Designing a minibinder against a BadM/Rrf2 family regulator

The target is a bacterial BadM/Rrf2 family transcriptional regulator.

Target sequence: MKLTQYSDYSLRVLIYLGIQAEELSTISAISESYGISRNHIVKVVHQLGQLGYVETLRGKHGGLRLARKPAEINVGEVIRHTEASMSLVECFGDRNACVLTPHCVLRTAFSEALEAFLDVLDSYTLADLISRKRTLRRDLLPVVTDATPRPAK

Starting binder: RSLLEEKFEEAGDDKEESFYFMTSERREILEAGEYSPEERRAIDIIDRLLEILVEPDSDDDDASDARFARLRRDLLAALRANQ

Computed backbone of the complex, before any changes:
């Protein structure tokens, strides 16, 4: 089973914004940190905004931030929104031609497996994903120091 | 000239600033509730530009930026011609 690129990038954007707390971020900064094109980040941010996870602010110092607290963002919920259909097999699809579907034990088993997968993710919030904030900030946010030379000590 | 045209001219061709403007302006209009004909037209224009922004699956940011700048200019020119 493989999650879509959209789900992967959505979780990465949410993690980045979560470690920024209340500071505004930019699409360019997120793009640089992950090595993902600005075009893909714009697409993801737009969809996350439509879902109510992210808000944008206009102006010269505009940007984006989380619209909900990290503890209020459920990981299973995010995955359900970003995976339009979580079909493990053909018989979950809208057009199912399998003759076994009405009585298929295999379909029942896959449905239970999908529910178990989502049940695990339902036990996590974005706050859980960013609980090691110091390590994440080191890897995602370069340290910006004042470049102005200081006089000798 | 419409308020939307003035705000787009202030943002210029910058795709990121235009994106922040469009999504926040759309949200503010929708949250206000009732829409004037001008506001309804503004939402339609914003939605068309957002579709253009989010459509391509290209890693070429320069090409995407150039495409947006061209389409934005064409849209603004069409709005002026209809005034």
């Amino acid at each position: 089973m493989k999650l879509t690129q959209y789900s992967d990038y959505s979780l990465r954007v949410l993690i980045y914004l979560g470690i920024q707390a209340e500071e505004l971020s930019t699409i360019s900064a997120i793009s640089e940190s992950y090595g993902i094109s600005r075009n893909h980040i714009v697409k993801v941010v737009h969809q996350l905004g439509q879902l109510g996870y992210v808000e944008t602010l206009r102006g010269k110092h505009g940007g984006l931030r989380l619209a909900r607290k990290p503890a209020e963002i459920n990981v299973g919920e995010v995955i359900r929104h970003t995976e339009a259909s979580m079909s493990l097999v053909e018989c979950f699809g809208d057009r199912n031609a399998c003759v076994l579907t009405p009585h298929c034990v295999l379909r029942t088993a896959f449905s239970e497996a999908l529910e178990a997968f989502l049940d695990v993710l339902d036990s996590y919030t974005l706050a859980d994903l960013i609980s090691r904030k110091r390590t994440l900030r080191r890897d995602l946010l370069p340290v910006v120091t004042d470049a102005t030379p200081r006089p000798a000590k | 000239r419409s308020l939307l045209e003035e705000k787009f001219e202030e943002a210029g061709d910058d795709k990121e600033e235009s994106f922040y403007f469009m999504t926040s302006e759309r949200r503010e209009i929708l949250e206000a509730g009732e829409y004037s004909p001008e506001e309804r037209r503004a939402i339609d224009i914003i939605d068309r530009l957002l579709e253009i922004l989010v459509e391509p699956d290209s890693d070429d940011d320069d090409a995407s930026d150039a495409r947006f700048a061209r389409l934005r200019r064409d849209l603004l020119a069409a709005l002026r011609a209809n005034q």

Nothing here has been made or tested; all structures and binding effects are predictions.

The first mutant, K7E+E10D, is a large step backward in predicted binding from the starting design, our baseline. In the binder's first helix, Lys7 sits near the target's similarly positive Arg58, while Glu10 has no steady contact. Reversing that charge looks favorable, yet the mutant cannot be placed reliably on the target. The contacts do not explain why.

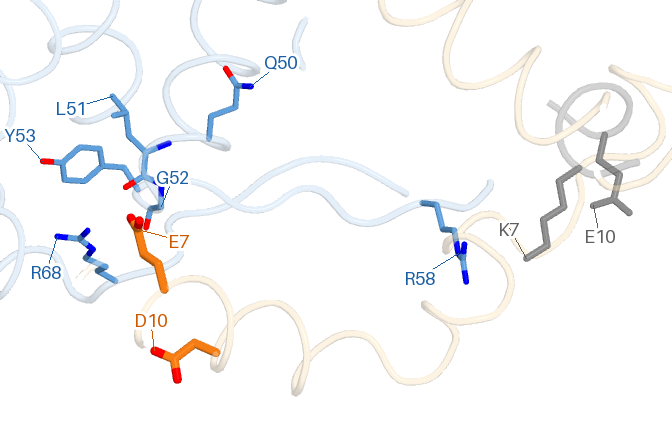
K7E+E10D overlaid on the baseline, with old side chains gray, new ones orange and target residues, including Tyr53 and Arg58, blue. Here and below, any dashes link polar atoms that lie close in one sampled model; the text counts only contacts that most of the models share.

K7E+R73Q is predicted to make the design bind far worse, with no dependable pose. The binder's Arg73, in helix 4, has no lasting contact to lose. Both mutants so far share K7E, but neither isolates it.

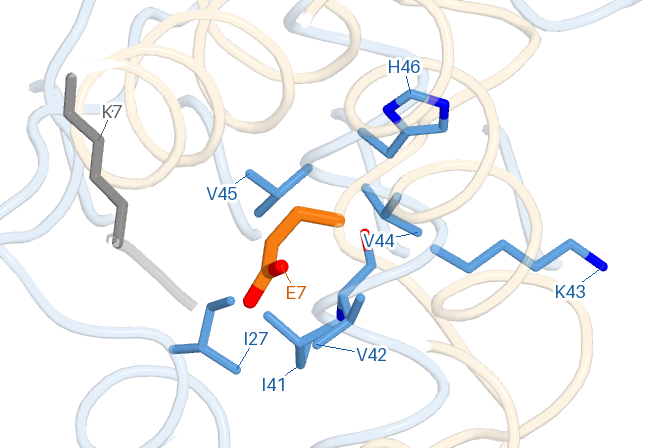
K7E overlaid on the baseline, with target residues including Ile27, Val42 and His46.

With E16N+F19Y+S58N, the modelled complex seems far more loosely bound, and its arrangement is uncertain. In baseline helix 2, Glu16 hydrogen-bonds to the target's backbone at Ile27 and Ser28, and Phe19 rests against the target's Ile27, Val42, Val45 and His46. The binder's loop residue Ser58 makes a backbone hydrogen bond to target Asn39. A shorter side chain at 16 may fall short, and tyrosine's hydroxyl may suit the largely greasy patch poorly.

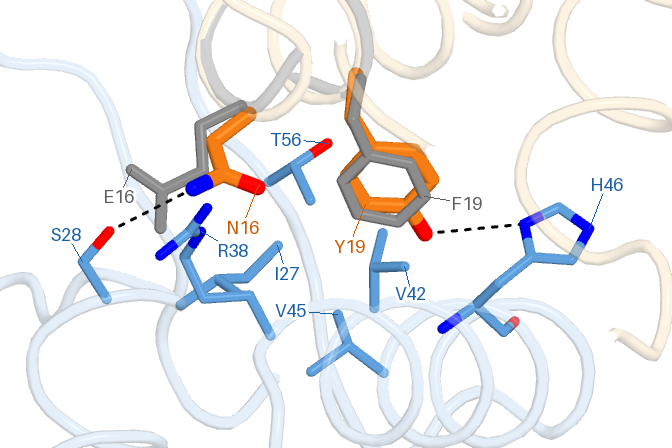
F19Y and E16N, with target Ile27, Ser28, Val42 and His46.

According to the prediction, K15N+D61N makes the binder worse at holding the target. Its Lys15 hydrogen-bonds to target Asn39, while its Asp61 forms a salt bridge with target Arg38 and bonds to the backbone there. Neither asparagine keeps a steady contact, and the binder's loop also loses hydrogen bonds to target Asn39 and His40, suggesting that this edge loosens.

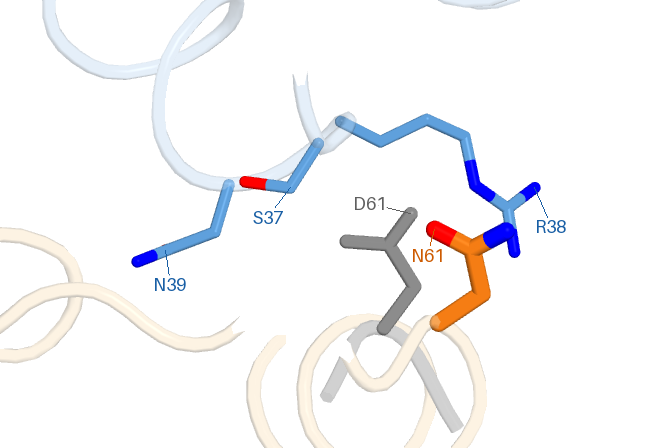
D61N, with target Ser37, Arg38 and Asn39.

Swap in E25D+D62Y and the design is expected to end up a weaker binder. The shorter Asp25 keeps the salt bridge to target Arg58, while Tyr62 in helix 4 loses Asp62's glancing contact with target Arg38. Some contacts with the target's Ser37, Asn39 and His46 also disappear, which may account for the decline.

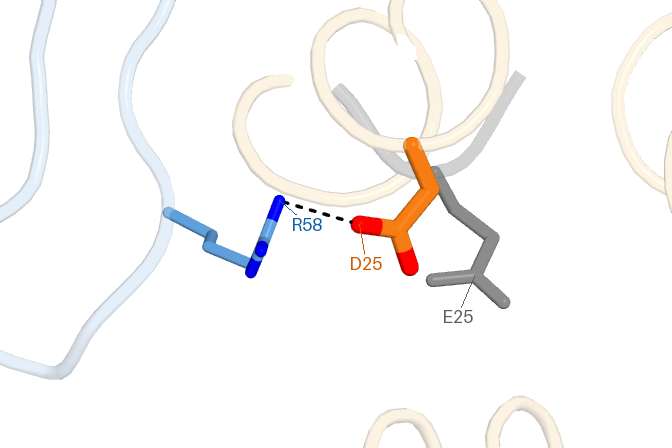
E25D, with target Arg58.

For computed binding, R27Y+E28Y+V54Y is a major setback, leaving no trustworthy pose. In the baseline, Arg27 hydrogen-bonds to the backbone of target Thr56, Glu28 pairs with target Arg58, and Val54 in helix 3 lies against target Lys43 and His46. The tyrosines remove both charges and may be too bulky.

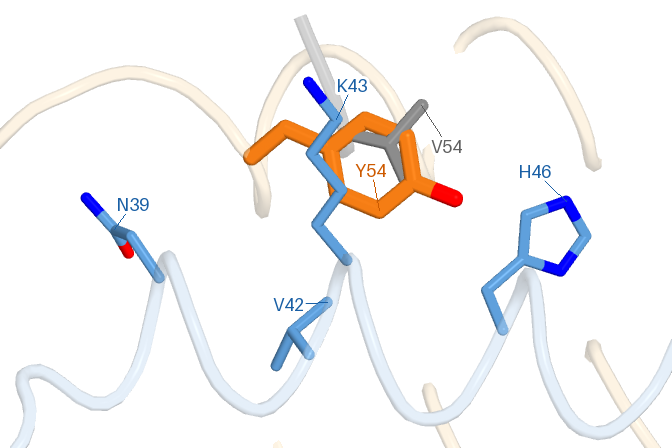
V54Y, with target Asn39, Val42, Lys43 and His46.

P56A+D65N leaves predicted binding about the same. In the binder's loop, Ala56 keeps proline's backbone hydrogen bond to target Asn39. Asn65 in helix 4 gives up a salt bridge to target Arg38, and some other contacts with target Asn39 and His46 fade, so these appear dispensable here.

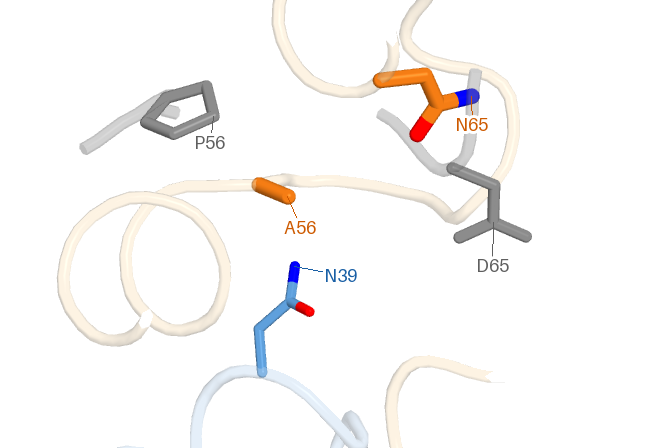
P56A+D65N, with the baseline overlaid on the new pose and target Asn39 drawn.

With E17P+P56S, the computed complex seems about as tightly bound, and the baseline stays. Pro17 loses Glu17's faint contact with target Lys60, while Ser56 makes backbone hydrogen bonds to target Lys43 as well as Asn39. The bond from binder Lys15 to Asn39 drops out. Position 56 seems tolerant, perhaps because it bonds through its backbone.

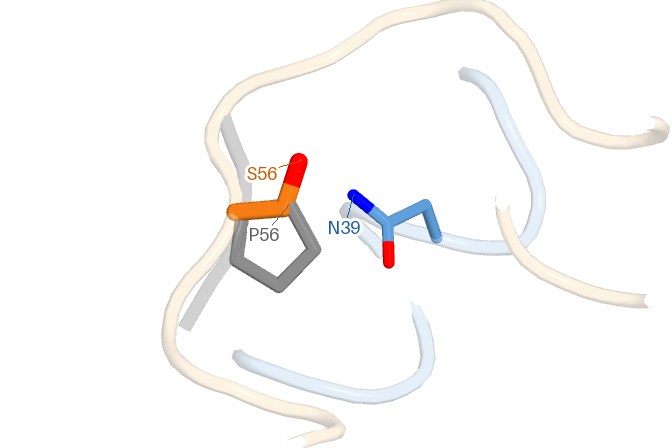
P56S, with target Asn39.

The prediction has E25F+V54E+S58D making the binder much worse at holding the target, with no clear placement. The substitutions remove Glu25's salt bridge to target Arg58, put a charge where Val54 meets target Lys43 and His46, and add an acid where Ser58 bonds to target Asn39. Crowding more negative charge around an already acidic binder loop may contribute.

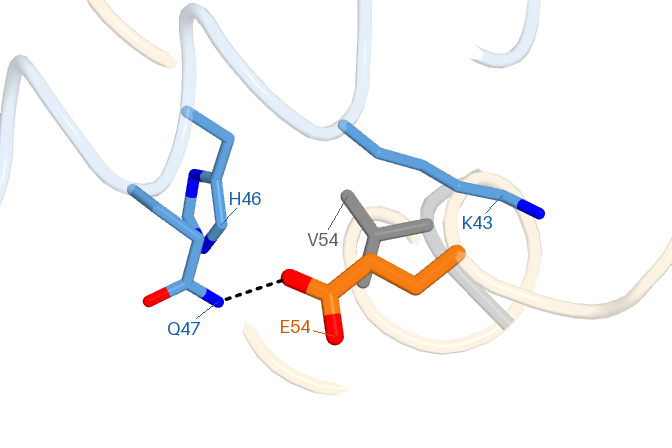
V54E, with target Lys43, His46 and Gln47.

Swap in K7E+E17Q+E25L and the result is a stronger predicted binder, which becomes the baseline. Glu7 replaces the repulsion of target Arg58 with a salt bridge, while Leu25 gives up its predecessor's bridge and only grazes that arginine. Gln17 brushes the target's Gly59, Lys60 and Gly62, and some contacts with target Asn39 and His46 are lost. Relocating the acid may suit Arg58, but K7E also appears in two far poorer mutants, so the credit belongs to the combination.

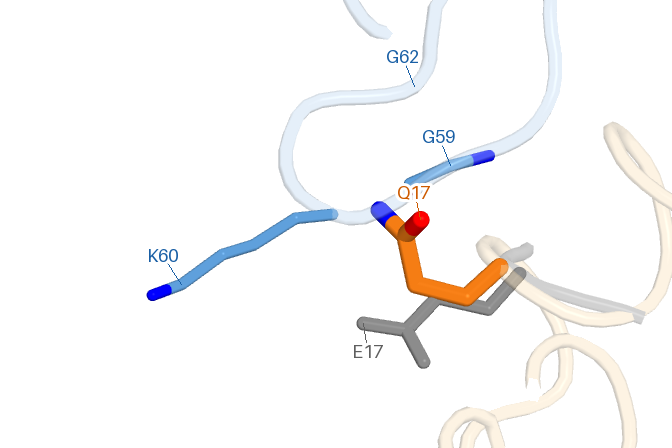
E17Q, with target Gly59, Lys60 and Gly62.

In terms of modelled binding, E28Y+L50H+D57H is a long step back from this baseline, and its pose is unreliable. The binder loses Glu28's charge beside target Arg58, replaces the leucine resting on target His46 with a polar ring, and changes a loop residue that skims target Asn39. Any of these could contribute.

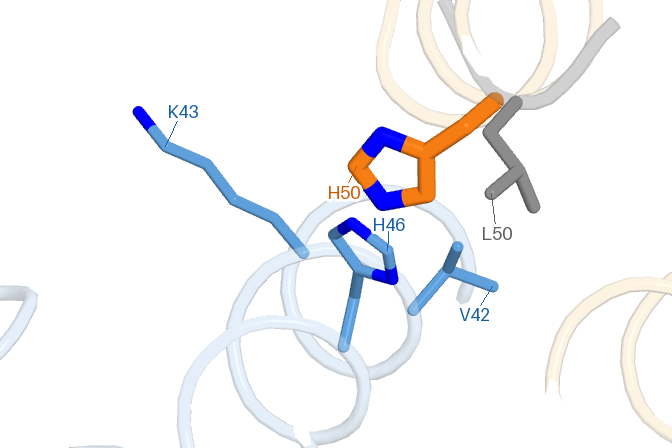
L50H, with target Val42, Lys43 and His46.

E7S+E16R+F19Y is expected to make the design bind much worse, and no convincing complex emerges. Serine cannot keep Glu7's salt bridge to target Arg58. Arginine is also a poor stand-in for Glu16, whose carboxylate can accept hydrogen bonds from the target's backbone at Ile27 and Ser28, beside the patch that binder Phe19 covers.

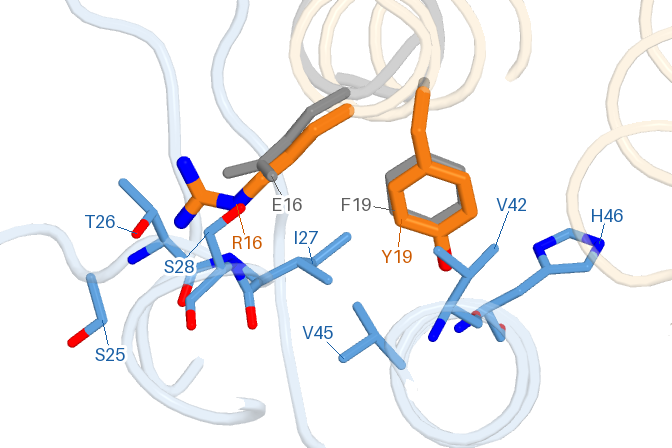
F19Y and E16R overlaid on the baseline, with target Ile27, Ser28, Val45 and His46.

With S24D+L25D, the predicted complex seems far looser and has no settled geometry. The binder's Ser24 hydrogen-bonds to target Arg58 and makes a backbone bond with target Thr56, while Leu25 lightly touches Arg58. An earlier mutant keeps its pose with Asp25, so suspicion falls on losing the small serine or clustering too many acids.

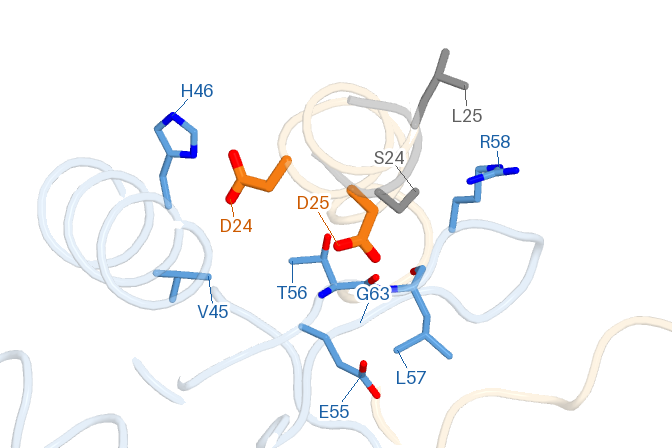
S24D+L25D overlaid on the baseline, with target Thr56, Leu57 and Arg58.

By the prediction, E16R+F19Y leaves the binder far worse at holding the target, again without a credible pose. Binder Glu7 is intact this time, so changing the two residues that meet target Ile27 is enough, although their separate effects remain unknown.

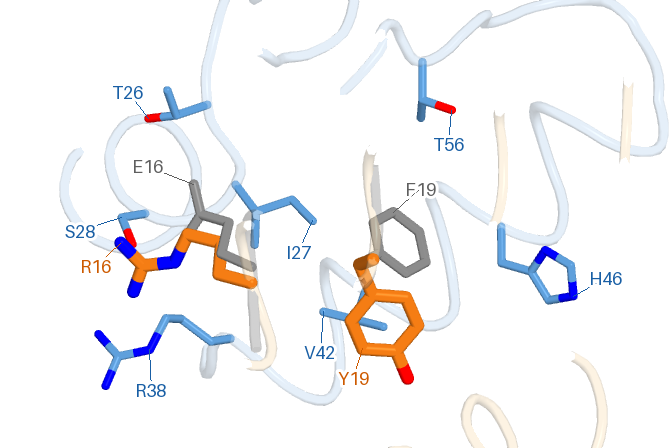
E16R+F19Y overlaid on the baseline, with target Ile27, Ser28, Arg38 and Val42.

Put in R27N+E28W and the modelled binder ends up weaker. Neither new residue holds a steady contact, so the hydrogen bond to the backbone of target Thr56 and a salt bridge to target Arg58 both go. A new backbone bond from binder Val54 to target Asn39 apparently cannot compensate.

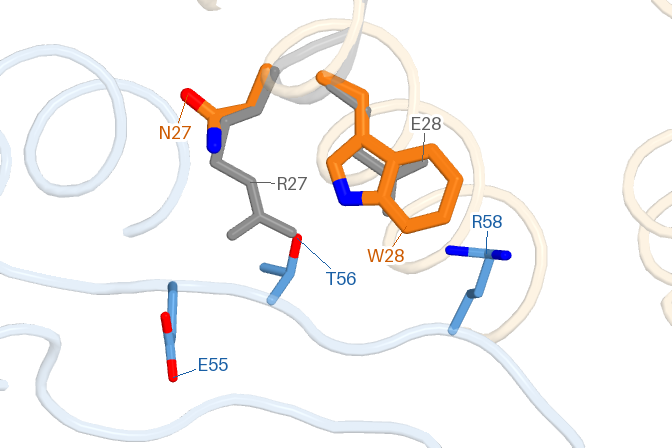
R27N+E28W, with target Glu55, Thr56 and Arg58.

In predicted binding, E16S+R27H is a step down from the baseline. Ser16 hydrogen-bonds to target Arg38 in place of Glu16's hold on target Ile27 and Ser28, and His27 loses the bond to target Thr56. Both replacements may be too short to reach the target's backbone.

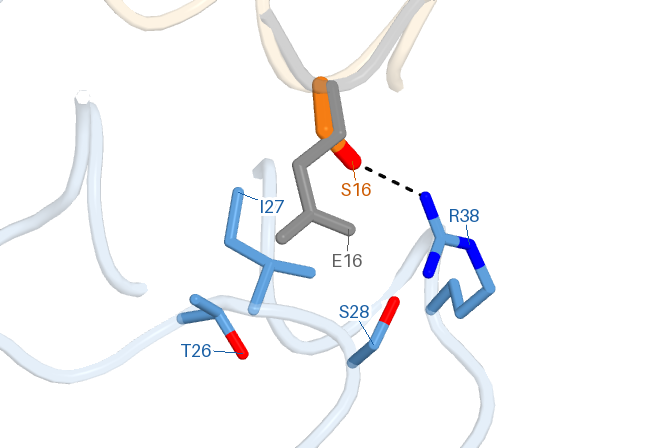
E16S, with target Thr26, Ile27, Ser28 and Arg38.

D44A+L49I is computed to make the design bind better, and both substitutions are kept. Neither helix 3 position has a steady target contact before or after. Elsewhere, binder Glu7 now nestles against target Arg58 and Gly59, and binder Val54 regains target His46. The effect is probably indirect, perhaps through alanine's preference for helices or altered packing within the binder.

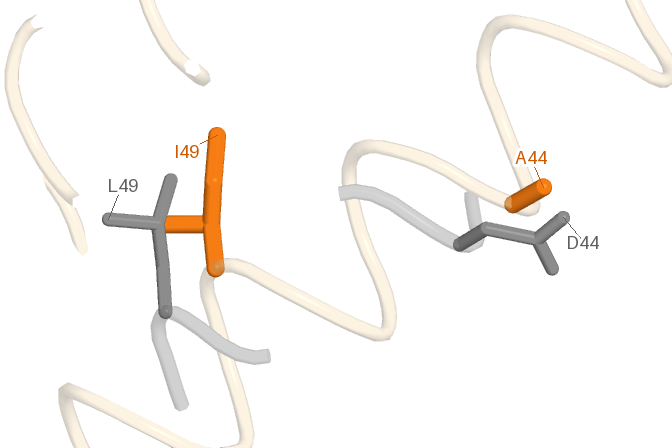
D44A+L49I, with no target residue close enough to be drawn.

The best design overall is therefore K7E+E17Q+E25L+D44A+L49I, which has a confidently modelled interface and is predicted to bind far better than the starting design.

Final binder: RSLLEEEFEEAGDDKEQSFYFMTSLRREILEAGEYSPEERRAIAIIDRILEILVEPDSDDDDASDARFARLRRDLLAALRANQ

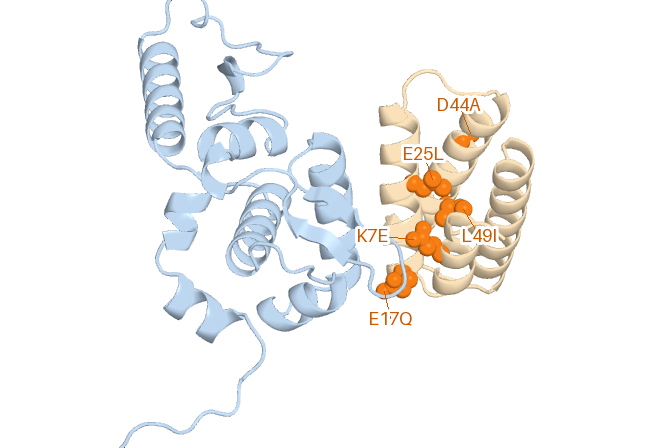
The final complex, with the target pale blue, the binder pale orange and side chains that differ from the start as orange spheres.

The predictions favor a binder whose second helix carries most of the interface. Glutamate at 16 reaches the target's backbone at Ile27 and Ser28, while aromatic Phe19 and Tyr20 cover the surface around Ile27. Small hydroxyl side chains at 23 and 24 and a long arginine at 27 engage the target's strand at Thr56. Glutamates at 7 and 28 pair with target Arg58, with binder Leu4 and Phe21 packed alongside. In helix 3, a compact valine at 54 fits against target Lys43 and His46, and the neighboring Glu55 pairs with that lysine.

Binder position 56 appears to tolerate small replacements, position 25 need not be acidic, and changes away from the interface can help. The predictions disfavor combinations that shorten Glu16 or Arg27, reverse the charge at 16, put aromatics at 28, add bulk or charge at 54, or crowd acids at 24 and 25. Because every mutant carries several substitutions, these preferences for individual positions remain inferences.